The target is an F-box associated domain-containing protein from Caenorhabditis remanei.

Target sequence: MEIDCKSVVLRKNLIWDMKWNVFLQKWIAMETNQNLEYLELDHRELNVFRHRVLYGIPHEVVDEGVKRVLKIRSDATQEIRGGIDIKRIDGKTATFFEYRTTRIQFLAMSVH

Starting binder sequence: DNELIAKELKKLVKKYLKKGESVDVYAAGKNSHLFIFRKNGKVISEIHFEILPDDTIDLEAENFGISIKMLSELTKKLIKIHKKIRKEEKKQ

The two are predicted to dock like this:
Amino acid sequence: MEIDCKSVVLRKNLIWDMKWNVFLQKWIAMETNQNLEYLELDHRELNVFRHRVLYGIPHEVVDEGVKRVLKIRSDATQEIRGGIDIKRIDGKTATFFEYRTTRIQFLAMSVH
Amino acid sequence: DNELIAKELKKLVKKYLKKGESVDVYAAGKNSHLFIFRKNGKVISEIHFEILPDDTIDLEAENFGISIKMLSELTKKLIKIHKKIRKEEKKQ
Repeated sequence: MEIDCKSVVLRKNLIWDMKWNVFLQKWIAMETNQNLEYLELDHRELNVFRHRVLYGIPHEVVDEGVKRVLKIRSDATQEIRGGIDIKRIDGKTATFFEYRTTRIQFLAMSVH
Repeated sequence: DNELIAKELKKLVKKYLKKGESVDVYAAGKNSHLFIFRKNGKVISEIHFEILPDDTIDLEAENFGISIKMLSELTKKLIKIHKKIRKEEKKQ
């Protein structure tokens, strides 16, 4: 899956968990989507995402007491607690976190 | 200009439309493209592309049952179009 965007927001999508797993493996290896900085997914729970999508992918569960300010879109930032980190082979980190607006909750990924 | 760009984008997208589906392409200035997909008059999907000054793309899509192949082709086409536009603007 190669869309080659800086920011990707997908709502009500039909993409299977295994396709997201392959997507992330290729991103970690810098094979595809190297310009990606932000992603929103129609997954709703971080723990479900961890078990279904991050299967076989090295990751770090960050303690909920750790606060970080991450980019959510090219012109905005968000303070988040904890999250799950994966690392690309060039040393960049992608952090997955639950993001909530007044109306919806979804999973976001921010590259830093 | 915008009318020609919209015509080219519609041509690309038409290959992916199913029976009874249509698309409208809107532009807000030179860098924003909105695709509204309808089936029998009812909106079924929306795609928004924003081309940034560094020639990267922000993509937002709702009701994403549309082909990933189409999104990939649209992204490539938009990058190519906007690089050509910027080249022409520098000549002026």

Nothing here was measured experimentally; all structures and binding effects are computational predictions.

## Candidate 1: strand 4 and its loop

The D58N+N63G change was predicted to help binding greatly, and it became the current lead. Binder position 58, on strand 4, still packed against the target's S7, and position 63, in the following loop, kept its backbone hydrogen bond to the target's R11. Unchanged contacts cannot explain the gain. Glycine may have eased the turn, or losing a charge may have helped, but the swaps were not tested separately.

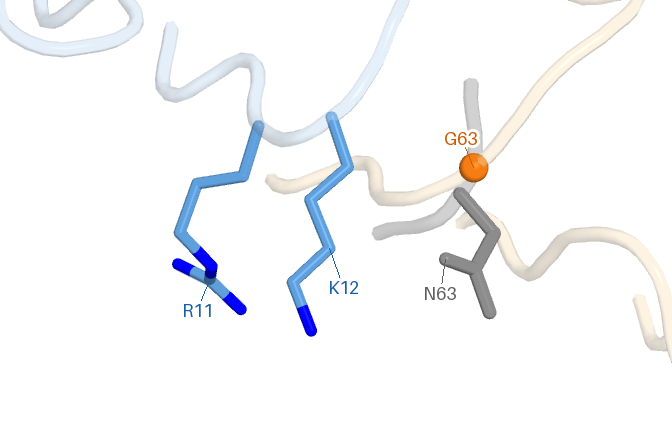
N63G beside target R11 and K12, with the old side chain gray, the new one orange and target residues blue. Each close-up shows one of several predicted models, with close polar atoms joined by dashes; the discussion ignores those that don't recur across predictions.

## Candidate 2: positions 58 and 64

With N58T+F64Y, predicted binding went down, so the current lead stayed. Threonine lay against the target's S7 as asparagine had, and tyrosine in the loop still met the target's L14. The added hydroxyl may have been awkward beside leucine, though the contacts singled out neither swap.

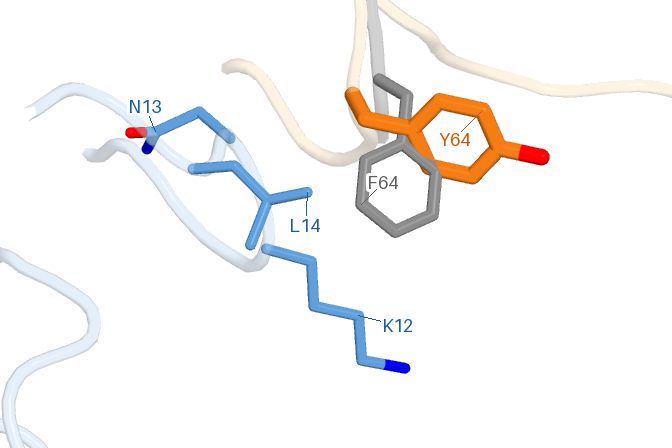
F64Y with target K12, N13 and L14.

## Candidate 3: strand 4 and helix 2

For T56Y+I57E+I68M+K69V, the predicted call was much weaker binding, and the swaps were dropped. The model could not place the binder reliably. In the current lead, T56 rested on the target's K6, I57 on its C5, and I68 on its M1, I3 and I15, while K69 grazed M1. Putting a charge against cysteine at 57 was one plausible cost.

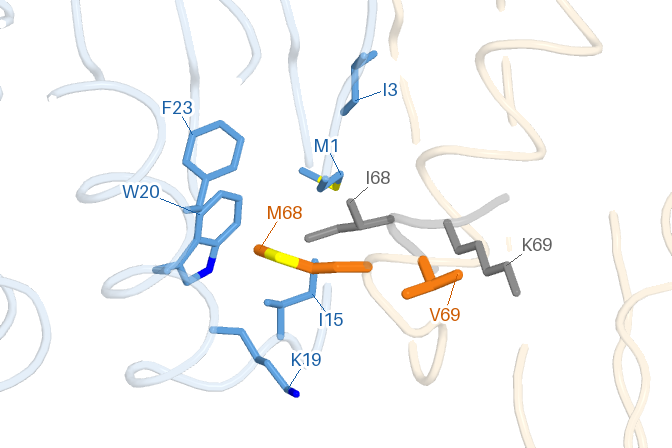
I68M+K69V with target M1, I3, I15, K19, W20 and F23.

## Candidate 4: positions 60, 61, 64 and 71

E60M+A61M+F64V+L71F made the modelled hold on the target much looser and was set aside. No dependable pose emerged. Methionine could not reproduce the salt bridges from binder E60 to target R11 and R73. The other swaps enlarged A61, whose backbone paired with target V9 and R11, shrank the side chain on target L14, and added bulk near target I3 and L10.

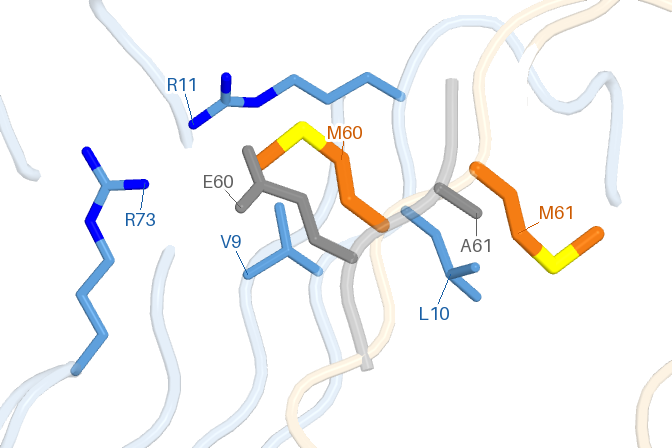
A61M+E60M with target V9, L10, R11 and R73.

## Candidate 5: positions 59 and 88

The L59I+E88K change was predicted to hurt binding badly and was not kept. Isoleucine retained the packing on target C5 and V8 and the backbone bonds to S7 and V9, while binder position 88 had no steady contact either way. Binder T75, however, stopped packing on target I3. Branching nearer the backbone at 59 may have disturbed the fit between strand and helix.

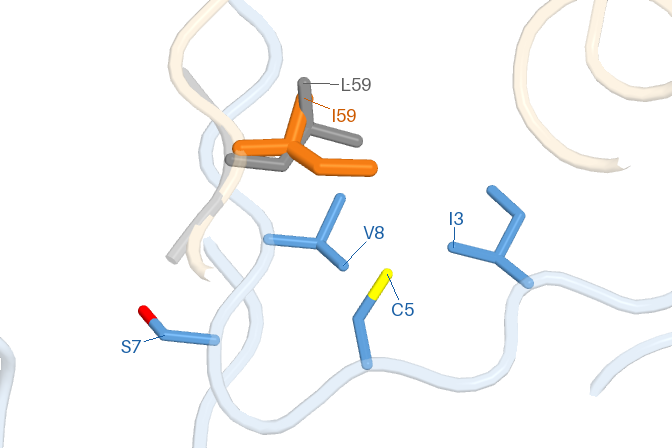
L59I with target I3, C5, S7 and V8.

## Candidate 6: positions 52 and 69

Under L52M+K69D, computed binding fell, leaving the current lead in place. Binder L52, on strand 3, had only brushed the target's K6, and K69, on helix 2, its M1. Neither replacement held a steady contact, though such faint losses hardly account for the result.

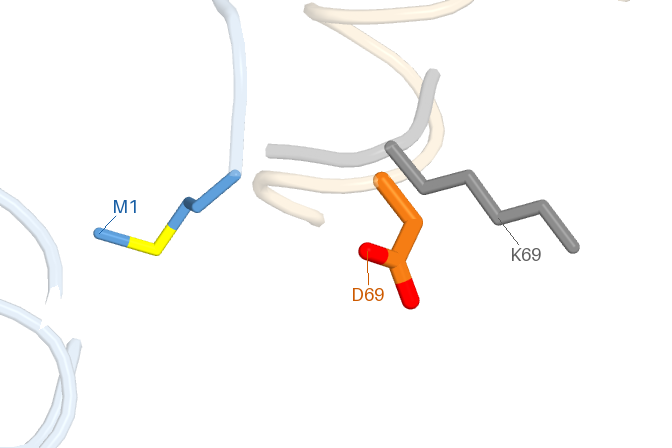
K69D near target M1.

## Candidate 7: along strand 4 and the loop

I57Y+A61E+G63L+F64L drew a prediction of sharply reduced binding and was discarded. The complex had no trustworthy arrangement. Binder positions 57, 61 and 63 had all formed backbone bonds with the target stretch from K6 to R11, and each received a larger side chain, so crowding could have spoiled the pairing. The ring against target L14 was also removed.

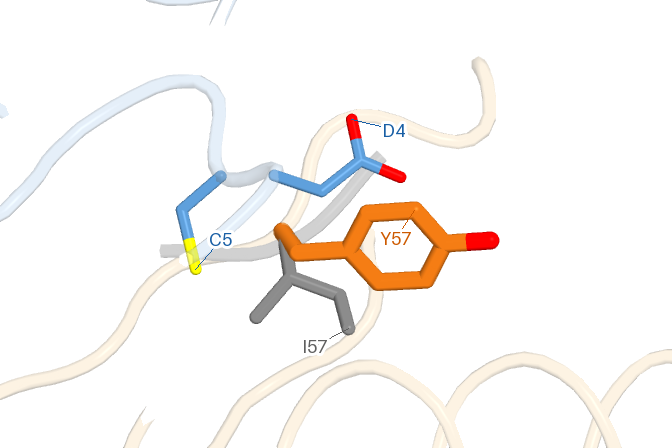
I57Y near target D4 and C5, with the variant laid onto the earlier design's pose.

## Candidate 8: positions 60, 62, 69 and 71

With E60R+E62Y+K69R+L71K, the predicted grip was far looser, and the current lead stood. The binder's placement became uncertain. Its E60 had formed salt bridges with target R11 and R73, and its E62 with R11 and K12. Removing both acids and adding arginine probably clashed with this positive patch, while lysine at 71 put a charge near the target's nonpolar I3 and L10.

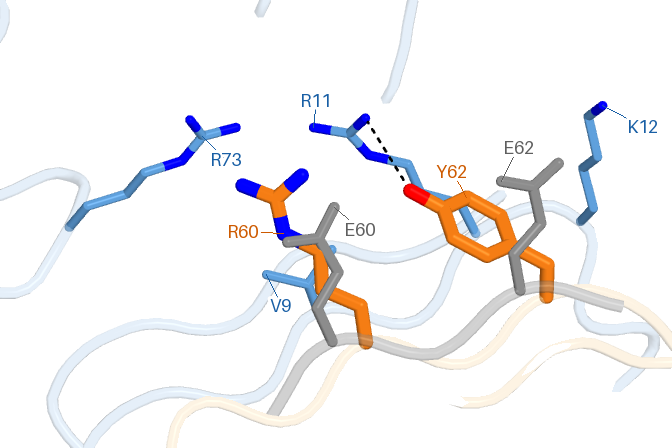
E60R+E62Y with target V9, R11, K12 and R73.

## Candidate 9: two tyrosines

The T56Y+G63Y change was expected to weaken binding severely and went no further. Binder T56 had packed on target K6 and G63 had bonded to the backbone of R11, but with rings at both ends of the paired strand, the model found no convincing pose. Either swap could have been responsible.

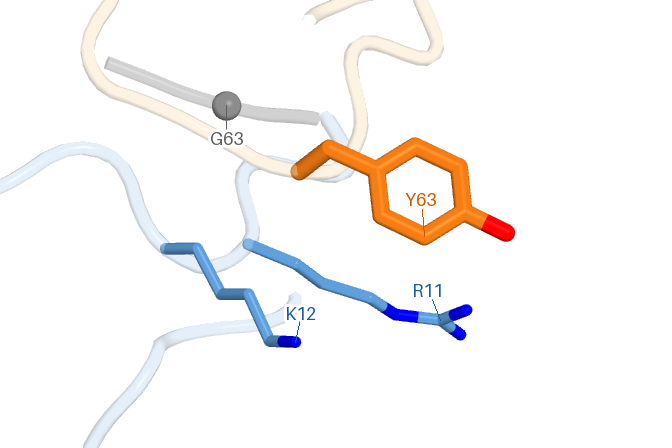
G63Y beside target R11 and K12.

## Candidate 10: positions 52, 59, 60 and 64

Predicted binding dropped steeply with L52R+L59I+E60N+F64L, which was rejected. Docking was too uncertain to read new contacts. The swaps brought a positive charge near target K6, reshaped the packing on C5 and V8, removed the acid facing R11 and R73, and trimmed the side chain on L14. Blame could not be divided among them.

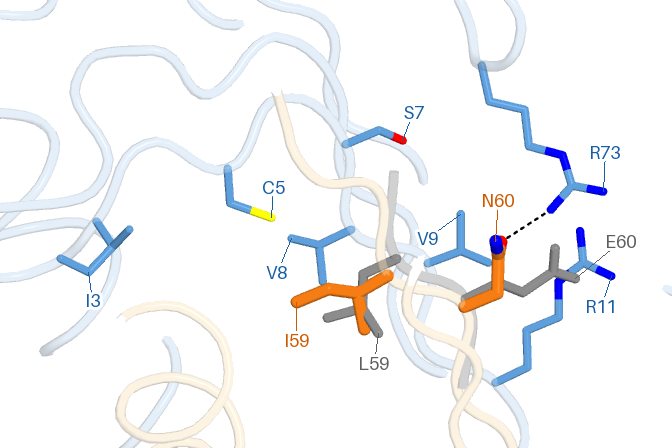
L59I+E60N with target I3, C5, S7, V8, V9, R11 and R73.

## Candidate 11: positions 60 and 72

The computed verdict on E60G+S72N was much poorer binding, so neither swap was retained. Asparagine on helix 2 kept serine's hydrogen bond to the backbone of target E2, added one to I3, and packed on M1 and E2. Binder T56 shifted from target K6 to N35, while L52 settled against K6. Glycine, however, lost the salt bridges to target R11 and R73 and scarcely reached V9. That loss, with a floppier strand, probably outweighed the gains.

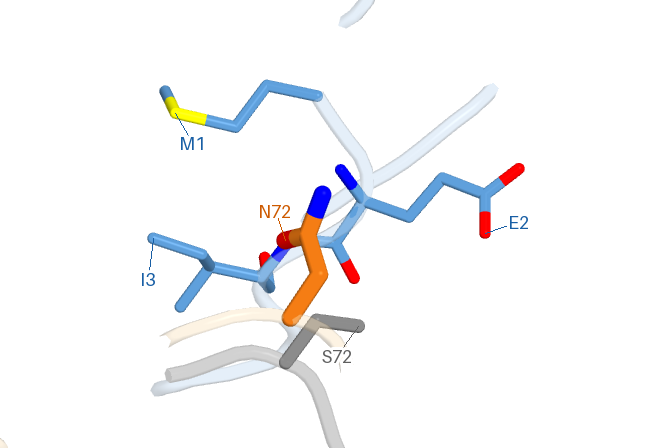
S72N with target M1, E2 and I3.

## Candidate 12: positions 26, 57, 68 and 72

Y26K+I57M+I68L+S72A tightened the modelled hold and became the current lead. Binder L68 traded target I3 for W20 while keeping M1 and I15, and binder I79 began packing on target D4. M57 kept target C5 and the backbone bond to K6, but lost that to S7. A72 gave up serine's bond to target E2, and position 26 stayed off the interface. Better seating of helix 2, where leucine and alanine are both comfortable, was one possible explanation.

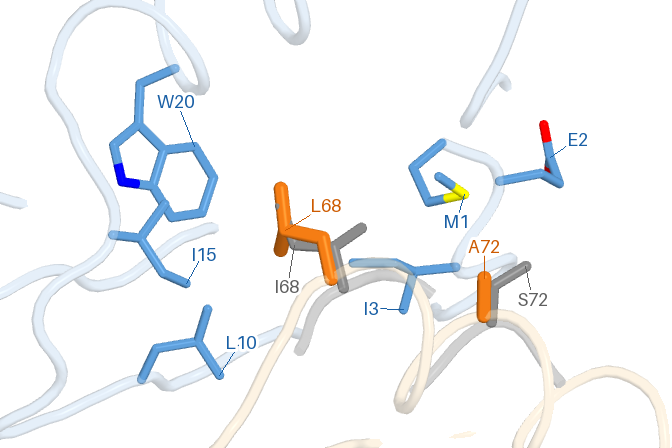
I68L+S72A with target M1, E2, I3, L10, I15 and W20.

## Candidate 13: position 59 and helix 2

The L59F+K69T+L71A+I79M change was predicted to damage binding heavily and was abandoned. Phenylalanine kept the backbone pairing and target C5 but exchanged V8 for L10, which the shortened binder residue 71 no longer reached. T69 lost target M1, and M79 lost D4. The larger ring apparently did not compensate for thinner packing along the helix.

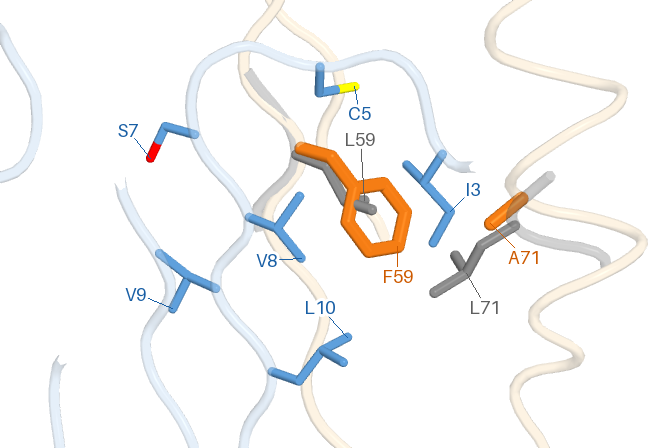
L59F+L71A with target I3, C5, S7, V8, V9 and L10.

## Candidate 14: positions 52 and 63

With L52G+G63W, computed binding went far down, and the current lead remained. Glycine removed a faint touch on target K6. Tryptophan kept the backbone bond to target R11, added one to N13, and packed on L10 and N13. But binder F64 moved from target L14 to K12, E62 stopped packing on R11, and L71 left I3. The ring seemed to win contacts by displacing its neighbours, although glycine may also have destabilized strand 3.

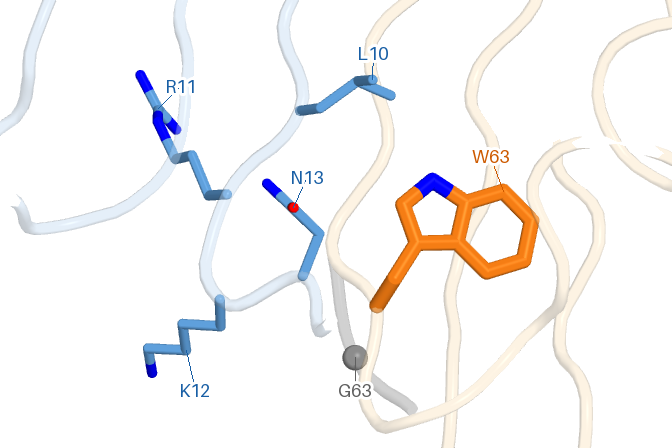
G63W with target L10, R11, K12 and N13.

## Candidate 15: further along helix 2

For T75S+I79K, the prediction was enhanced binding, making it the current lead. Serine preserved threonine's packing and hydrogen bond to the backbone of target I3. Lysine still packed on target D4 and added a salt bridge and a hydrogen bond to its backbone, while binder F49 came against target C5. Giving the acid a charged partner was the likeliest benefit, though the swaps came together.

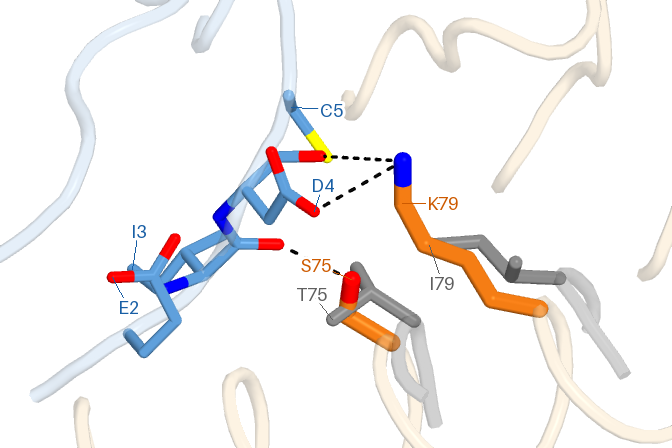
T75S+I79K with target E2, I3, D4 and C5.

## Candidate 16: positions 59 and 79

L59N+K79L loosened the predicted hold and was not carried forward. Asparagine maintained the backbone bonds to target S7 and V9 but lost the packing on C5 and V8. Leucine still touched target D4, without the salt bridge or hydrogen bond. Both sites appeared mismatched, with a polar group at the nonpolar one and the reverse at the other.

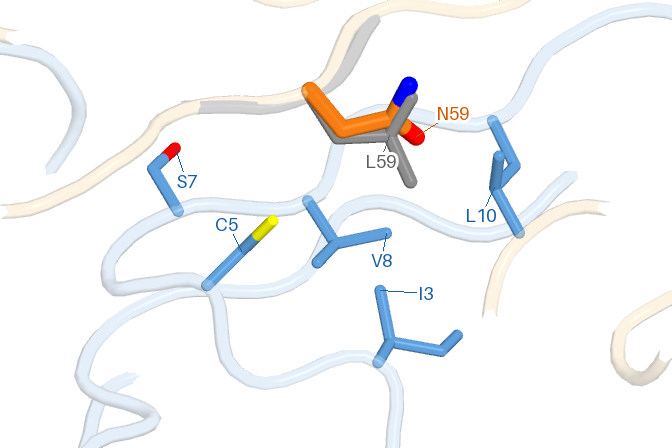
L59N with target I3, C5, S7, V8 and L10.

## Candidate 17: charges on strand, loop and helix

The L52K+F64K+K69E+E73D change was predicted to help binding, and it took over as the current lead. Binder E69 kept target M1 and gained a salt bridge to K19, a plausible source of the improvement; the shorter aspartate tried earlier had made no such link. K64 still packed on target L14, presumably through its hydrocarbon stem, so that contact needed no ring. Binder positions 52 and 73 had no lasting contacts before or after.

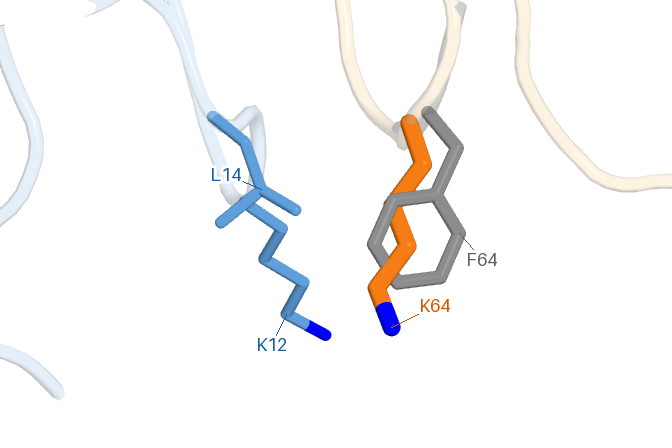
F64K with target K12 and L14.

## Candidate 18: positions 9, 21, 68 and 79

Predicted binding fell a long way with L9I+E21I+L68F+K79I, and the swaps were dropped. Phenylalanine added target M1, I3 and F23 to leucine's partners I15, K19 and W20, but isoleucine at 79 lost the polar links to target D4 and hardly reached it. That loss or crowding by the ring may have been costly. Binder positions 9 and 21 stayed off the interface, though they could have affected the fold.

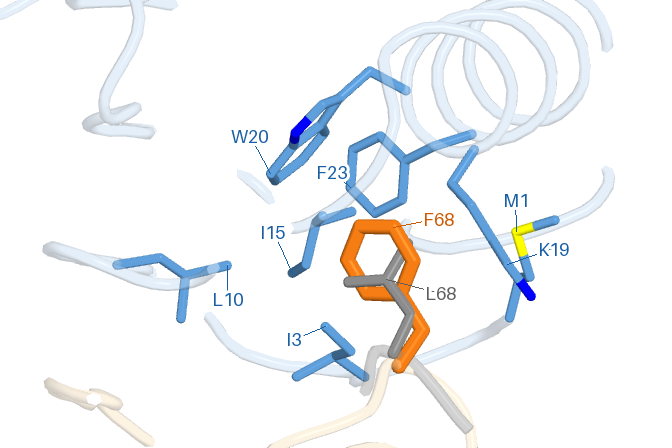
L68F with target M1, I3, L10, I15, K19, W20 and F23.

## What the target wants

The best design overall was candidate 17, which accumulated the swaps of candidates 1, 12, 15 and 17. It had a confidently modelled interface and was predicted to bind far better than the start.

Final binder sequence: DNELIAKELKKLVKKYLKKGESVDVKAAGKNSHLFIFRKNGKVISEIHFEIKPDDTMNLEAEGKGISLEMLADLSKKLKKIHKKIRKEEKKQ

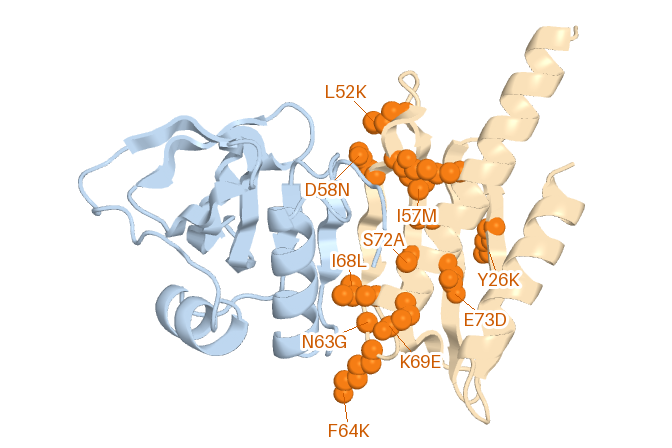
The final complex, with the target pale blue, the binder pale orange and side chains that differ from the start as orange spheres.

The predictions favor a binder strand whose backbone, at 57, 59, 61 and 63, pairs with target K6, S7, V9 and R11. Along it they favor leucine at 59 against target C5 and V8, alanine at 61, glycine at 63, and glutamates at 60 and 62 facing the basic patch. In the final model, binder E62 kept a salt bridge to target K12, while E60 only packed on V9.

On helix 2, the predictions favor leucines at 68 and 71 against target I15, W20, I3 and L10, alanine at 72 beside M1, and a small hydroxyl at 75 for the backbone of I3. Complementary charges flank this surface, with binder E69 meeting target K19 and binder K79 meeting target D4.

They disfavor bulk at 63, replacing leucine at 59, and removing the acid at 60 or the lysine at 79, although these lessons all came from combined swaps. Extra contacts alone were a poor guide, since several candidates gained them while losing established packing or salt bridges, and were predicted to bind much more weakly.